# Redesigning a minibinder against ester cyclase

Ester cyclase target: MSDHETVVKRYYEELFTEGALDVAEEILAEDIRYHGPRSVTPGTLESPSQVKAFVKRYHGAFPDIDYHVESVFRSGDQVAVRWTSEGTHTEELFGIEGQGKEFTGTGLNVFEFEDGKIAEVWSYWDTLGMVRELGLVAPMGLASKQ

Starting minibinder: MEFDKESEPFLDILMYLLEPEKNGELTEPEQKGFRLAKRIFAKKNGISEEEVLELLEEKERER

Predicted structure:
């Protein structure tokens, strides 16, 4: 954990892609705050346990989800990441039935670190592609109707 | 103004936040993350945060 980029790599490759839930306690602060798109997340996640539950739900719906880090920008204890993902939507998620459609996603995360662990995450997803591919009603976490 | 080409896809994502911010639709945490993202982009590219906003507005107009 001596390198913020190494921790970010584990976040995407091990925790979110592989679903290696034990990694959460290794890389996330106990008081982590994760702010994701409100249309596809349960709002702010406030513990490693809640992040693990979120990962598990997504892996239920997209068993083959695969995340890729495309760009990393560092500024002190903050890291901004542009990521992409792909997967197949096979099971229900947030009221949307999986019909075997393939999708690609893209987004941007900002990570704030404390003591070598991720303490806060802001995640913004490109909702135009997701709305078209997954039938979401509104832009990713930015919709006022929810 | 000049910025790293690798940084341009960040603007594509950030551009989607302009209208919600103008309409008061972002929560306080979402607003903070948007400010931090603009600041990191500005620092990486040696431009001001106001210039980042101008870039985002230009991209929005060109969509």
């Amino acid at each position: 954990m001596s390198d913020h980029e190494t921790v970010v790599k584990r976040y995407y490759e091990e925790l979110f892609t592989e679903g290696a839930l034990d990694v959460a306690e290794e890389i996330l602060a106990e008081d982590i705050r994760y702010h994701g798109p409100r249309s596809v997340t349960p709002g702010t996640l406030e513990s490693p346990s809640q992040v693990k539950a979120f990962v598990k739900r997504y892996h239920g719906a997209f068993p083959d989800i695969d995340y890729h880090v495309e760009s990393v920008f560092r500024s002190g204890d903050q890291v901004a990441v542009r990521w992409t993902s792909e997967g197949t939507h096979t099971e229900e998620l947030f009221g949307i039935e999986g019909q075997g459609k393939e999708f690609t996603g893209t987004g941007l995360n900002v990570f704030e670190f404390e003591d070598g662990k991720i303490a806060e995450v802001w995640s913004y997803w490109d909702t135009l592609g997701m709305v078209r591919e997954l039938g979401l009603v509104a832009p990713m976490g930015l919709a006022s109707k929810q | 103004m000049e910025f790293d080409k690798e940084s341009e896809p960040f603007l594509d994502i950030l551009m989607y936040l302009l209208e919600p911010e103008k309409n008061g639709e972002l929560t306080e945490p979402e607003q903070k993350g948007f400010r931090l993202a603009k600041r990191i982009f500005a620092k990486k590219n040696g431009i001001s945060e106001e210039e980042v906003l101008e870039l985002l507005e230009e991209k929005e107009r060109e969509r």

Every structure here, and every verdict on whether binding rose, fell or held, was computed rather than measured.

## Round 1: Ile13Phe and Pro20Gln

The binder's first helix received phenylalanine in place of Ile13, which touched target Gly107, Leu108 and Tyr124, and glutamine in place of Pro20, which touched target Leu142. Together they tightened predicted binding, and the variant became the incumbent, the design to beat.

Phe13 kept the old contacts and added target Thr106, while Gln20 found no stable partner. The ring may have covered the target's strands better, though neither substitution was tested alone.

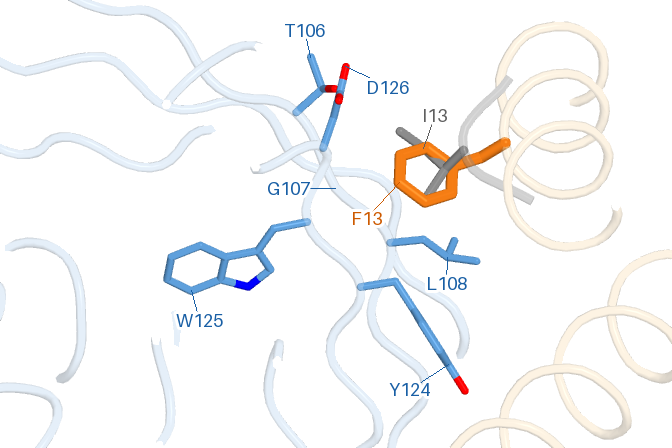
Ile13Phe beside target Thr106, Leu108 and Tyr124, with the old side chain gray, the new one orange and target residues blue. In every panel, a dashed line is a polar contact in that particular model; the text follows the consensus of the predictions, so the two can differ.

## Round 2: Pro29Ala and Leu36Ile

In the second helix, alanine went in place of Pro29, which met target His35 and Trp122, and isoleucine in place of Leu36, which met target Val110 and Trp122. The modelled complex was about as strong as before, so the incumbent stayed. Both replacements kept those contacts, and Ile36 also reached target Gln78.

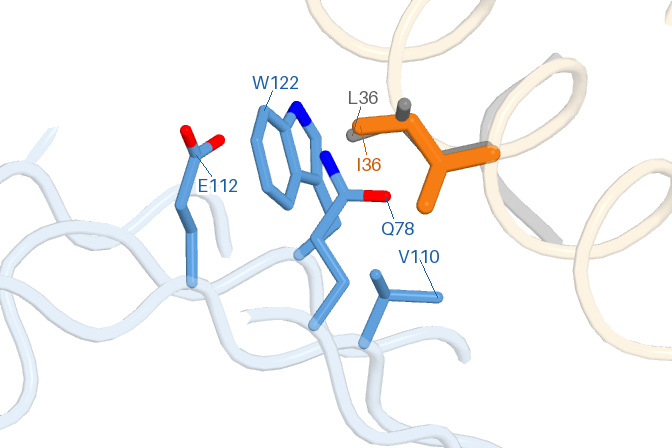
Leu36Ile near target Gln78, Val110 and Trp122.

## Round 3: Glu6Arg and Lys43Thr

This round tried arginine in place of Glu6, which lay against target Ser71 and Phe73, and threonine in place of Lys43, beside target Ser75. The predicted call was reduced binding. Thr43 kept its neighbor but Arg6 lost both, making it the likelier cause.

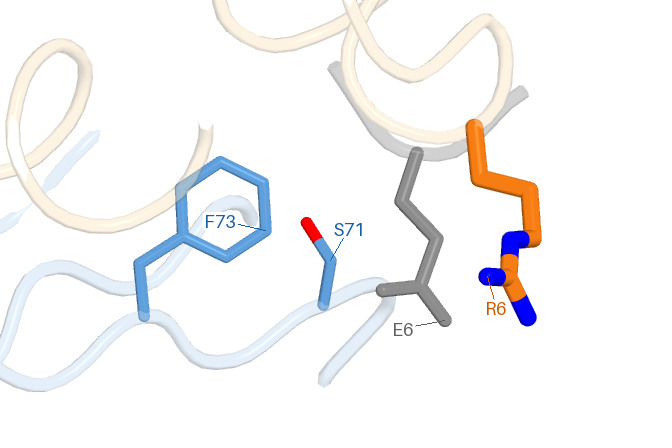
Glu6Arg near target Ser71 and Phe73.

## Round 4: Glu30His

Histidine went in place of Glu30, a second-helix residue that formed a salt bridge with target Arg38 and contacted target Tyr124. Engineered into the incumbent, it tightened predicted binding and was kept.

His30 hydrogen-bonded to the target backbone at His35 and Ser123 and nestled against target His35, Gly36 and Tyr124. A ring able to both pack and hydrogen-bond apparently outweighed the lost charge pair.

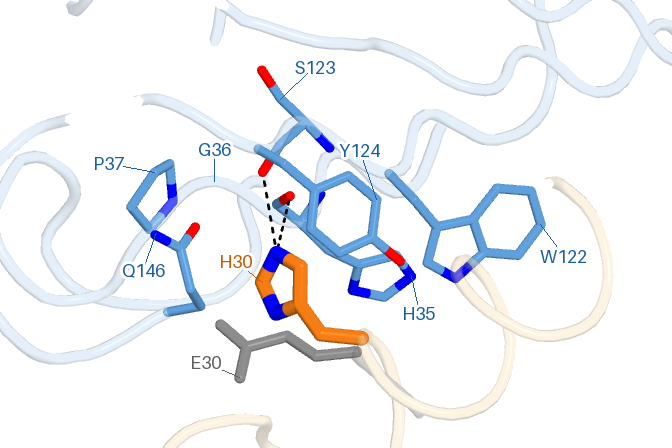
Glu30His among target His35, Gly36, Ser123 and Tyr124.

## Round 5: Ile40Tyr

Next came tyrosine in place of Ile40, which rested on target Phe73, Gln78 and Ala80. Owing to this substitution, the modelled complex weakened sharply. The binder could not be placed reliably, so new contacts were unknown, but the ring may have been too large for the site.

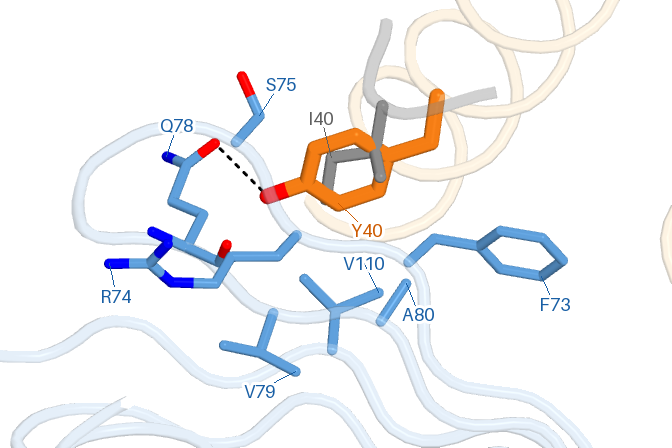
Ile40Tyr near target Phe73, Gln78 and Ala80.

## Round 6: Pro9Lys

The first helix took lysine in place of Pro9, which touched target Arg82. The prediction showed little change, and the incumbent stood. Lys9 kept the contact while bringing two positive charges close, at no evident net cost.

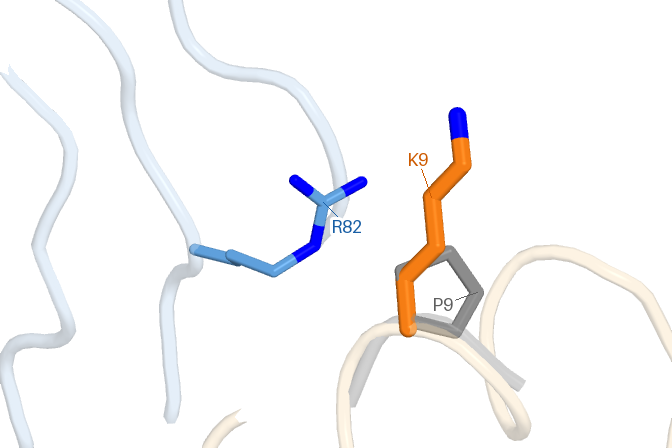
Pro9Lys beside target Arg82.

## Round 7: Pro9Lys, Thr27Ser and Lys44Asn

Lysine in place of Pro9 returned, with serine in place of Thr27 in the binder's loop and asparagine in place of Lys44 in its second helix. The old residues touched target Arg82, Arg38 and Phe73, respectively. The trio tightened predicted binding and was carried forward.

Those contacts survived, and the binder gained hydrogen bonds to the target backbone, from Ser27 to Gln146 and from Asn44 to Arg74. Binder Glu6 also formed a salt bridge with target Arg82. Since Lys9 alone had been neutral, the short polar residues plausibly helped, though neither was isolated.

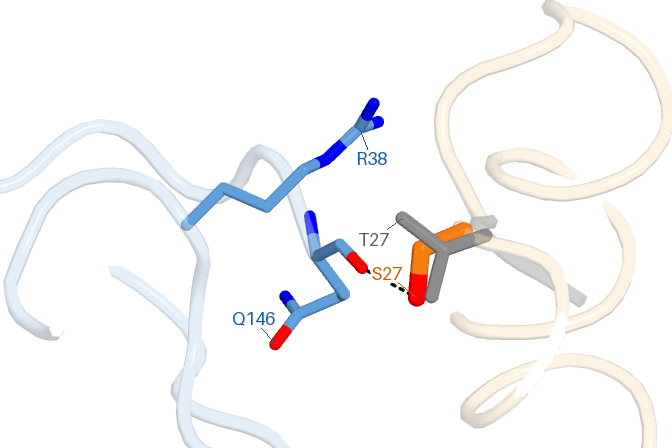
Thr27Ser near target Arg38 and Gln146.

## Round 8: Ala37Arg and Asn44Thr

Arginine went in place of Ala37, which grazed target Leu108 and Val110, and threonine in place of Asn44, the partner of target Phe73 and Arg74. With both, the modelled complex became far weaker and had no trustworthy arrangement. A long, charged residue facing a hydrophobic patch was a plausible cause, but losing Asn44 may also have mattered.

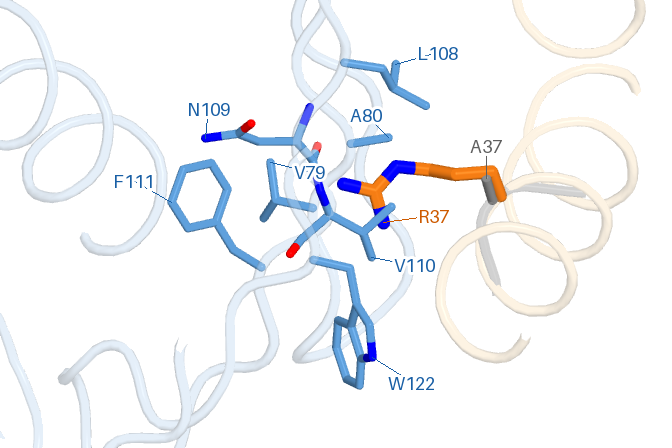
Ala37Arg, laid onto the earlier design's pose, near target Leu108 and Val110.

## Round 9: Phe13Ile, Leu17Ser and Ser27Ala

This round put isoleucine in place of Phe13 and serine in place of Leu17, both neighbors of target Tyr124, plus alanine in place of Ser27, which engaged target Arg38 and Gln146. The computed verdict was reduced binding.

Ile13 still reached the strands, but Ser17 and Ala27 only brushed their partners. Thinner packing and lost loop hydrogen bonds could each have contributed.

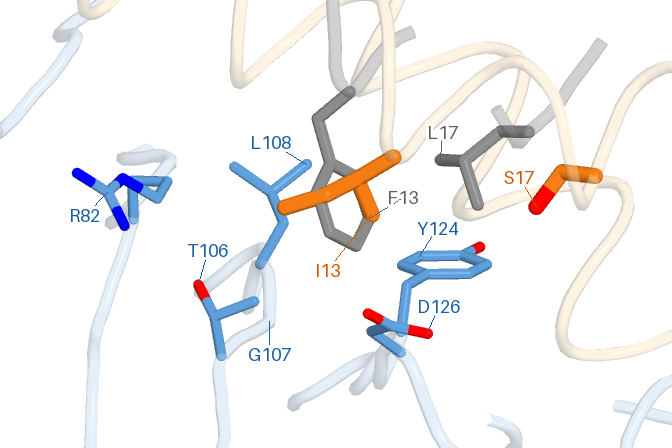
Phe13Ile and Leu17Ser near target Gly107, Leu108 and Tyr124.

## Round 10: Glu8Arg, Tyr16Met and Pro29Ala

The binder received arginine in place of Glu8, methionine in place of Tyr16 and, again, alanine in place of Pro29. Glu8 had no lasting contact, while Tyr16 touched target Asp126 and hydrogen-bonded to the backbone of target Trp125. Predicted binding was preserved, and the incumbent remained.

Arg8 stayed free, Ala29 kept proline's contacts and Met16 lost the hydrogen bond, suggesting that bond was dispensable.

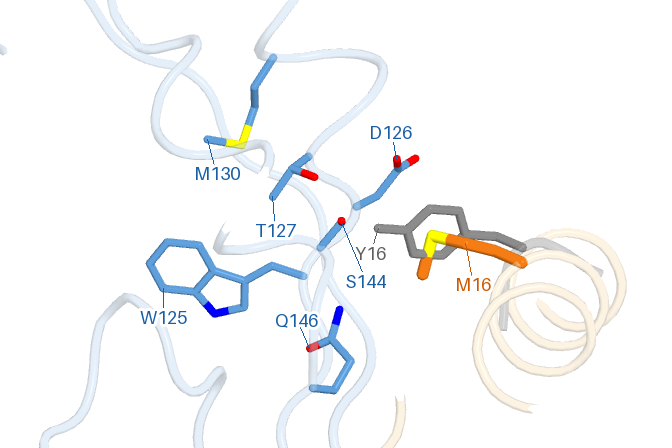
Tyr16Met near target Trp125 and Asp126.

## Round 11: Glu21Ala and Pro29Ala

Alanine went in place of both Glu21, which had no regular target partner, and Pro29, beside target His35 and Trp122. The modelled complex held as before, and neither was adopted. Ala21 remained unengaged, and Ala29 bonded to target Trp122 through its own backbone, probably explaining why the swap mattered little.

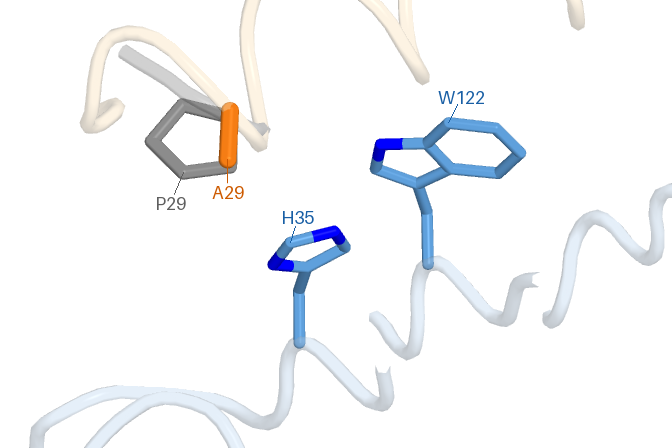
Pro29Ala beside target His35 and Trp122.

## Round 12: Ser27Thr and Gly33Ile

Next were threonine in place of Ser27, the loop's link to target Arg38 and Gln146, and isoleucine in place of Gly33, which skimmed target Val110, Trp122 and Tyr124. The prediction was greatly reduced binding.

Thr27 lost its hold, while Ile33 pressed against target Leu108, Trp122, Ser123 and Tyr124. Earlier incumbents had tolerated Thr27, so added bulk at position 33 may have forced the helix out of its close fit.

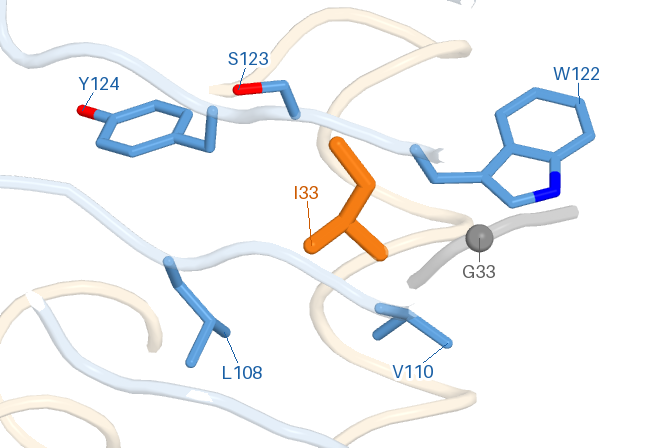
Gly33Ile among target Leu108, Trp122 and Tyr124.

## Round 13: Glu6Tyr and Lys9Arg

Tyrosine went in place of Glu6, which bonded to target Ser71 and Arg82, and arginine in place of Lys9, also beside that Arg82. The pair preserved predicted binding without displacing the incumbent. Tyr6 leaned on target Glu70 and Ser71, and Arg9 paired with that Glu70, so one salt bridge perhaps compensated for another.

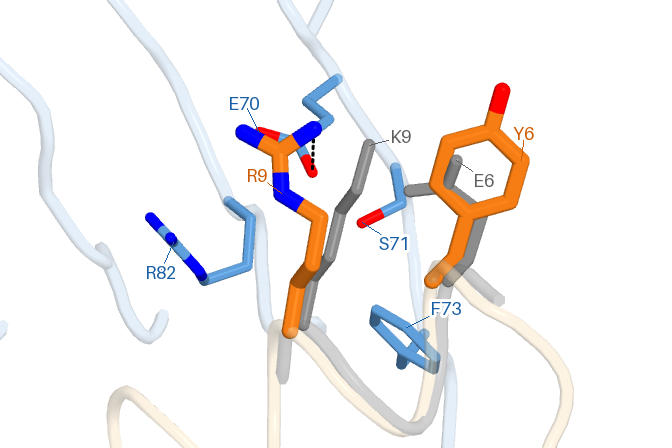
Glu6Tyr and Lys9Arg near target Glu70, Ser71 and Arg82.

## Round 14: Leu26Trp

The loop took tryptophan in place of Leu26, which touched target Gln146. Owing to this substitution alone, the modelled complex weakened greatly.

Trp26 lay against target Pro37, Tyr124 and Trp125. Despite new hydrogen bonds elsewhere, binder Phe13 lost target Tyr124, and binder Gln20 lost bonds to target Ser144 and Gln146. The large ring seemingly disrupted the surrounding fit.

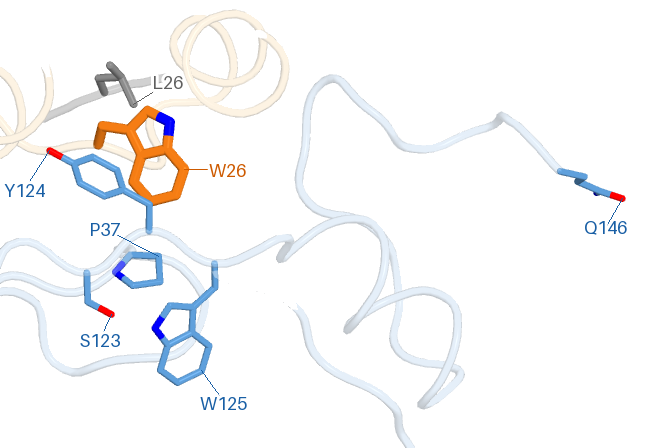
Leu26Trp near target Pro37, Tyr124 and Trp125.

## Round 15: Phe13Asn, Leu17Tyr and Glu25Gln

This round tried asparagine in place of Phe13, tyrosine in place of Leu17 and glutamine in place of Glu25. Phe13 and Leu17 touched target Tyr124, and Glu25's backbone bonded to target Arg38 and Gln146. The predicted call was weaker binding.

Tyr17 added target Leu108, but Asn13 lost target Gly107 and Tyr124, and Gln25 lost the loop bonds. Either a polar residue on hydrophobic surface or a loosened loop could have been responsible.

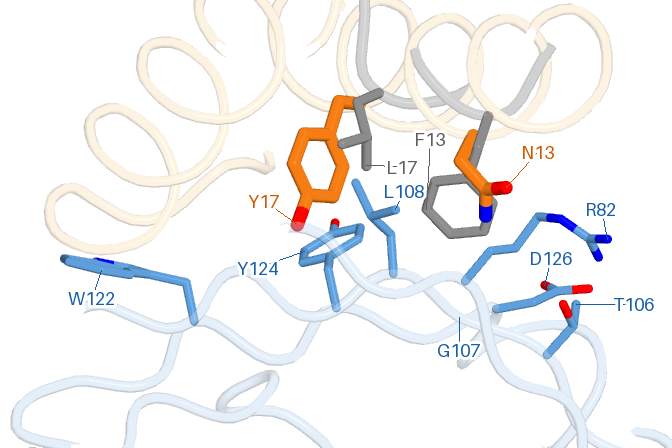
Phe13Asn and Leu17Tyr near target Arg82, Leu108 and Tyr124.

## Round 16: Lys9Glu

Glutamate in place of Lys9 reversed the charge beside target Arg82. Built into the incumbent, it left predicted binding about level and was not kept. Glu9 hardly reached the arginine, and binder Glu6 lost its salt bridge there, possibly cancelling any relief from repulsion.

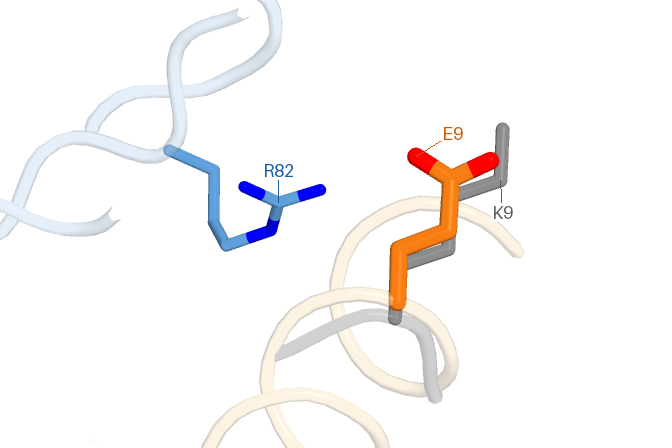
Lys9Glu beside target Arg82.

## Round 17: Gln20Ser

Serine went in place of Gln20, which by now hydrogen-bonded to target Ser144 and Gln146. The modelled complex stayed about as strong, and the incumbent was retained. Ser20 made no persistent contact, suggesting these bonds to the target's tail added little.

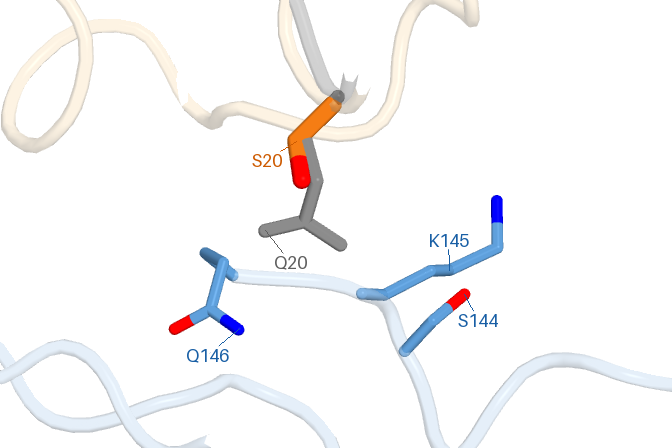
Gln20Ser near target Ser144 and Gln146.

## The resulting design

The best design emerged from round 7: MEFDKESEKFLDFLMYLLEQEKNGELSEPHQKGFRLAKRIFAKNNGISEEEVLELLEEKERER

It carried Lys9, Phe13, Gln20, Ser27, His30 and Asn44, and was predicted to bind far better than the start, with a confidently modelled interface.

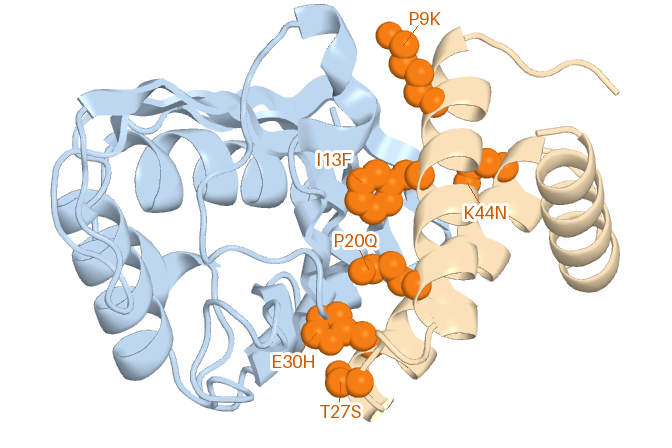
The final complex, with the target pale blue, the binder pale orange and side chains that differ from the start as orange spheres.

## What this target wants

The predictions favored a hydrophobic face, built from binder Phe10, Phe13, Leu17, Leu36 and Ile40, over target Phe73, Ala80, Leu108, Val110, Trp122 and Tyr124. Around it, they favored polar side chains that hydrogen-bond to the target backbone. Binder His30 had the clearest support, whereas Ser27 and Asn44, like Phe13, won only in combinations. Binder positions 9, 16, 20 and 29 tolerated the alternatives tried.

Above all, the predictions argued against misplaced bulk: tryptophan at binder position 26, tyrosine at 40 and, less certainly, large replacements for Gly33 and Ala37. Variants that both shrank Phe13 and lost the loop's hydrogen bonds also fared worse, so both features looked worth preserving.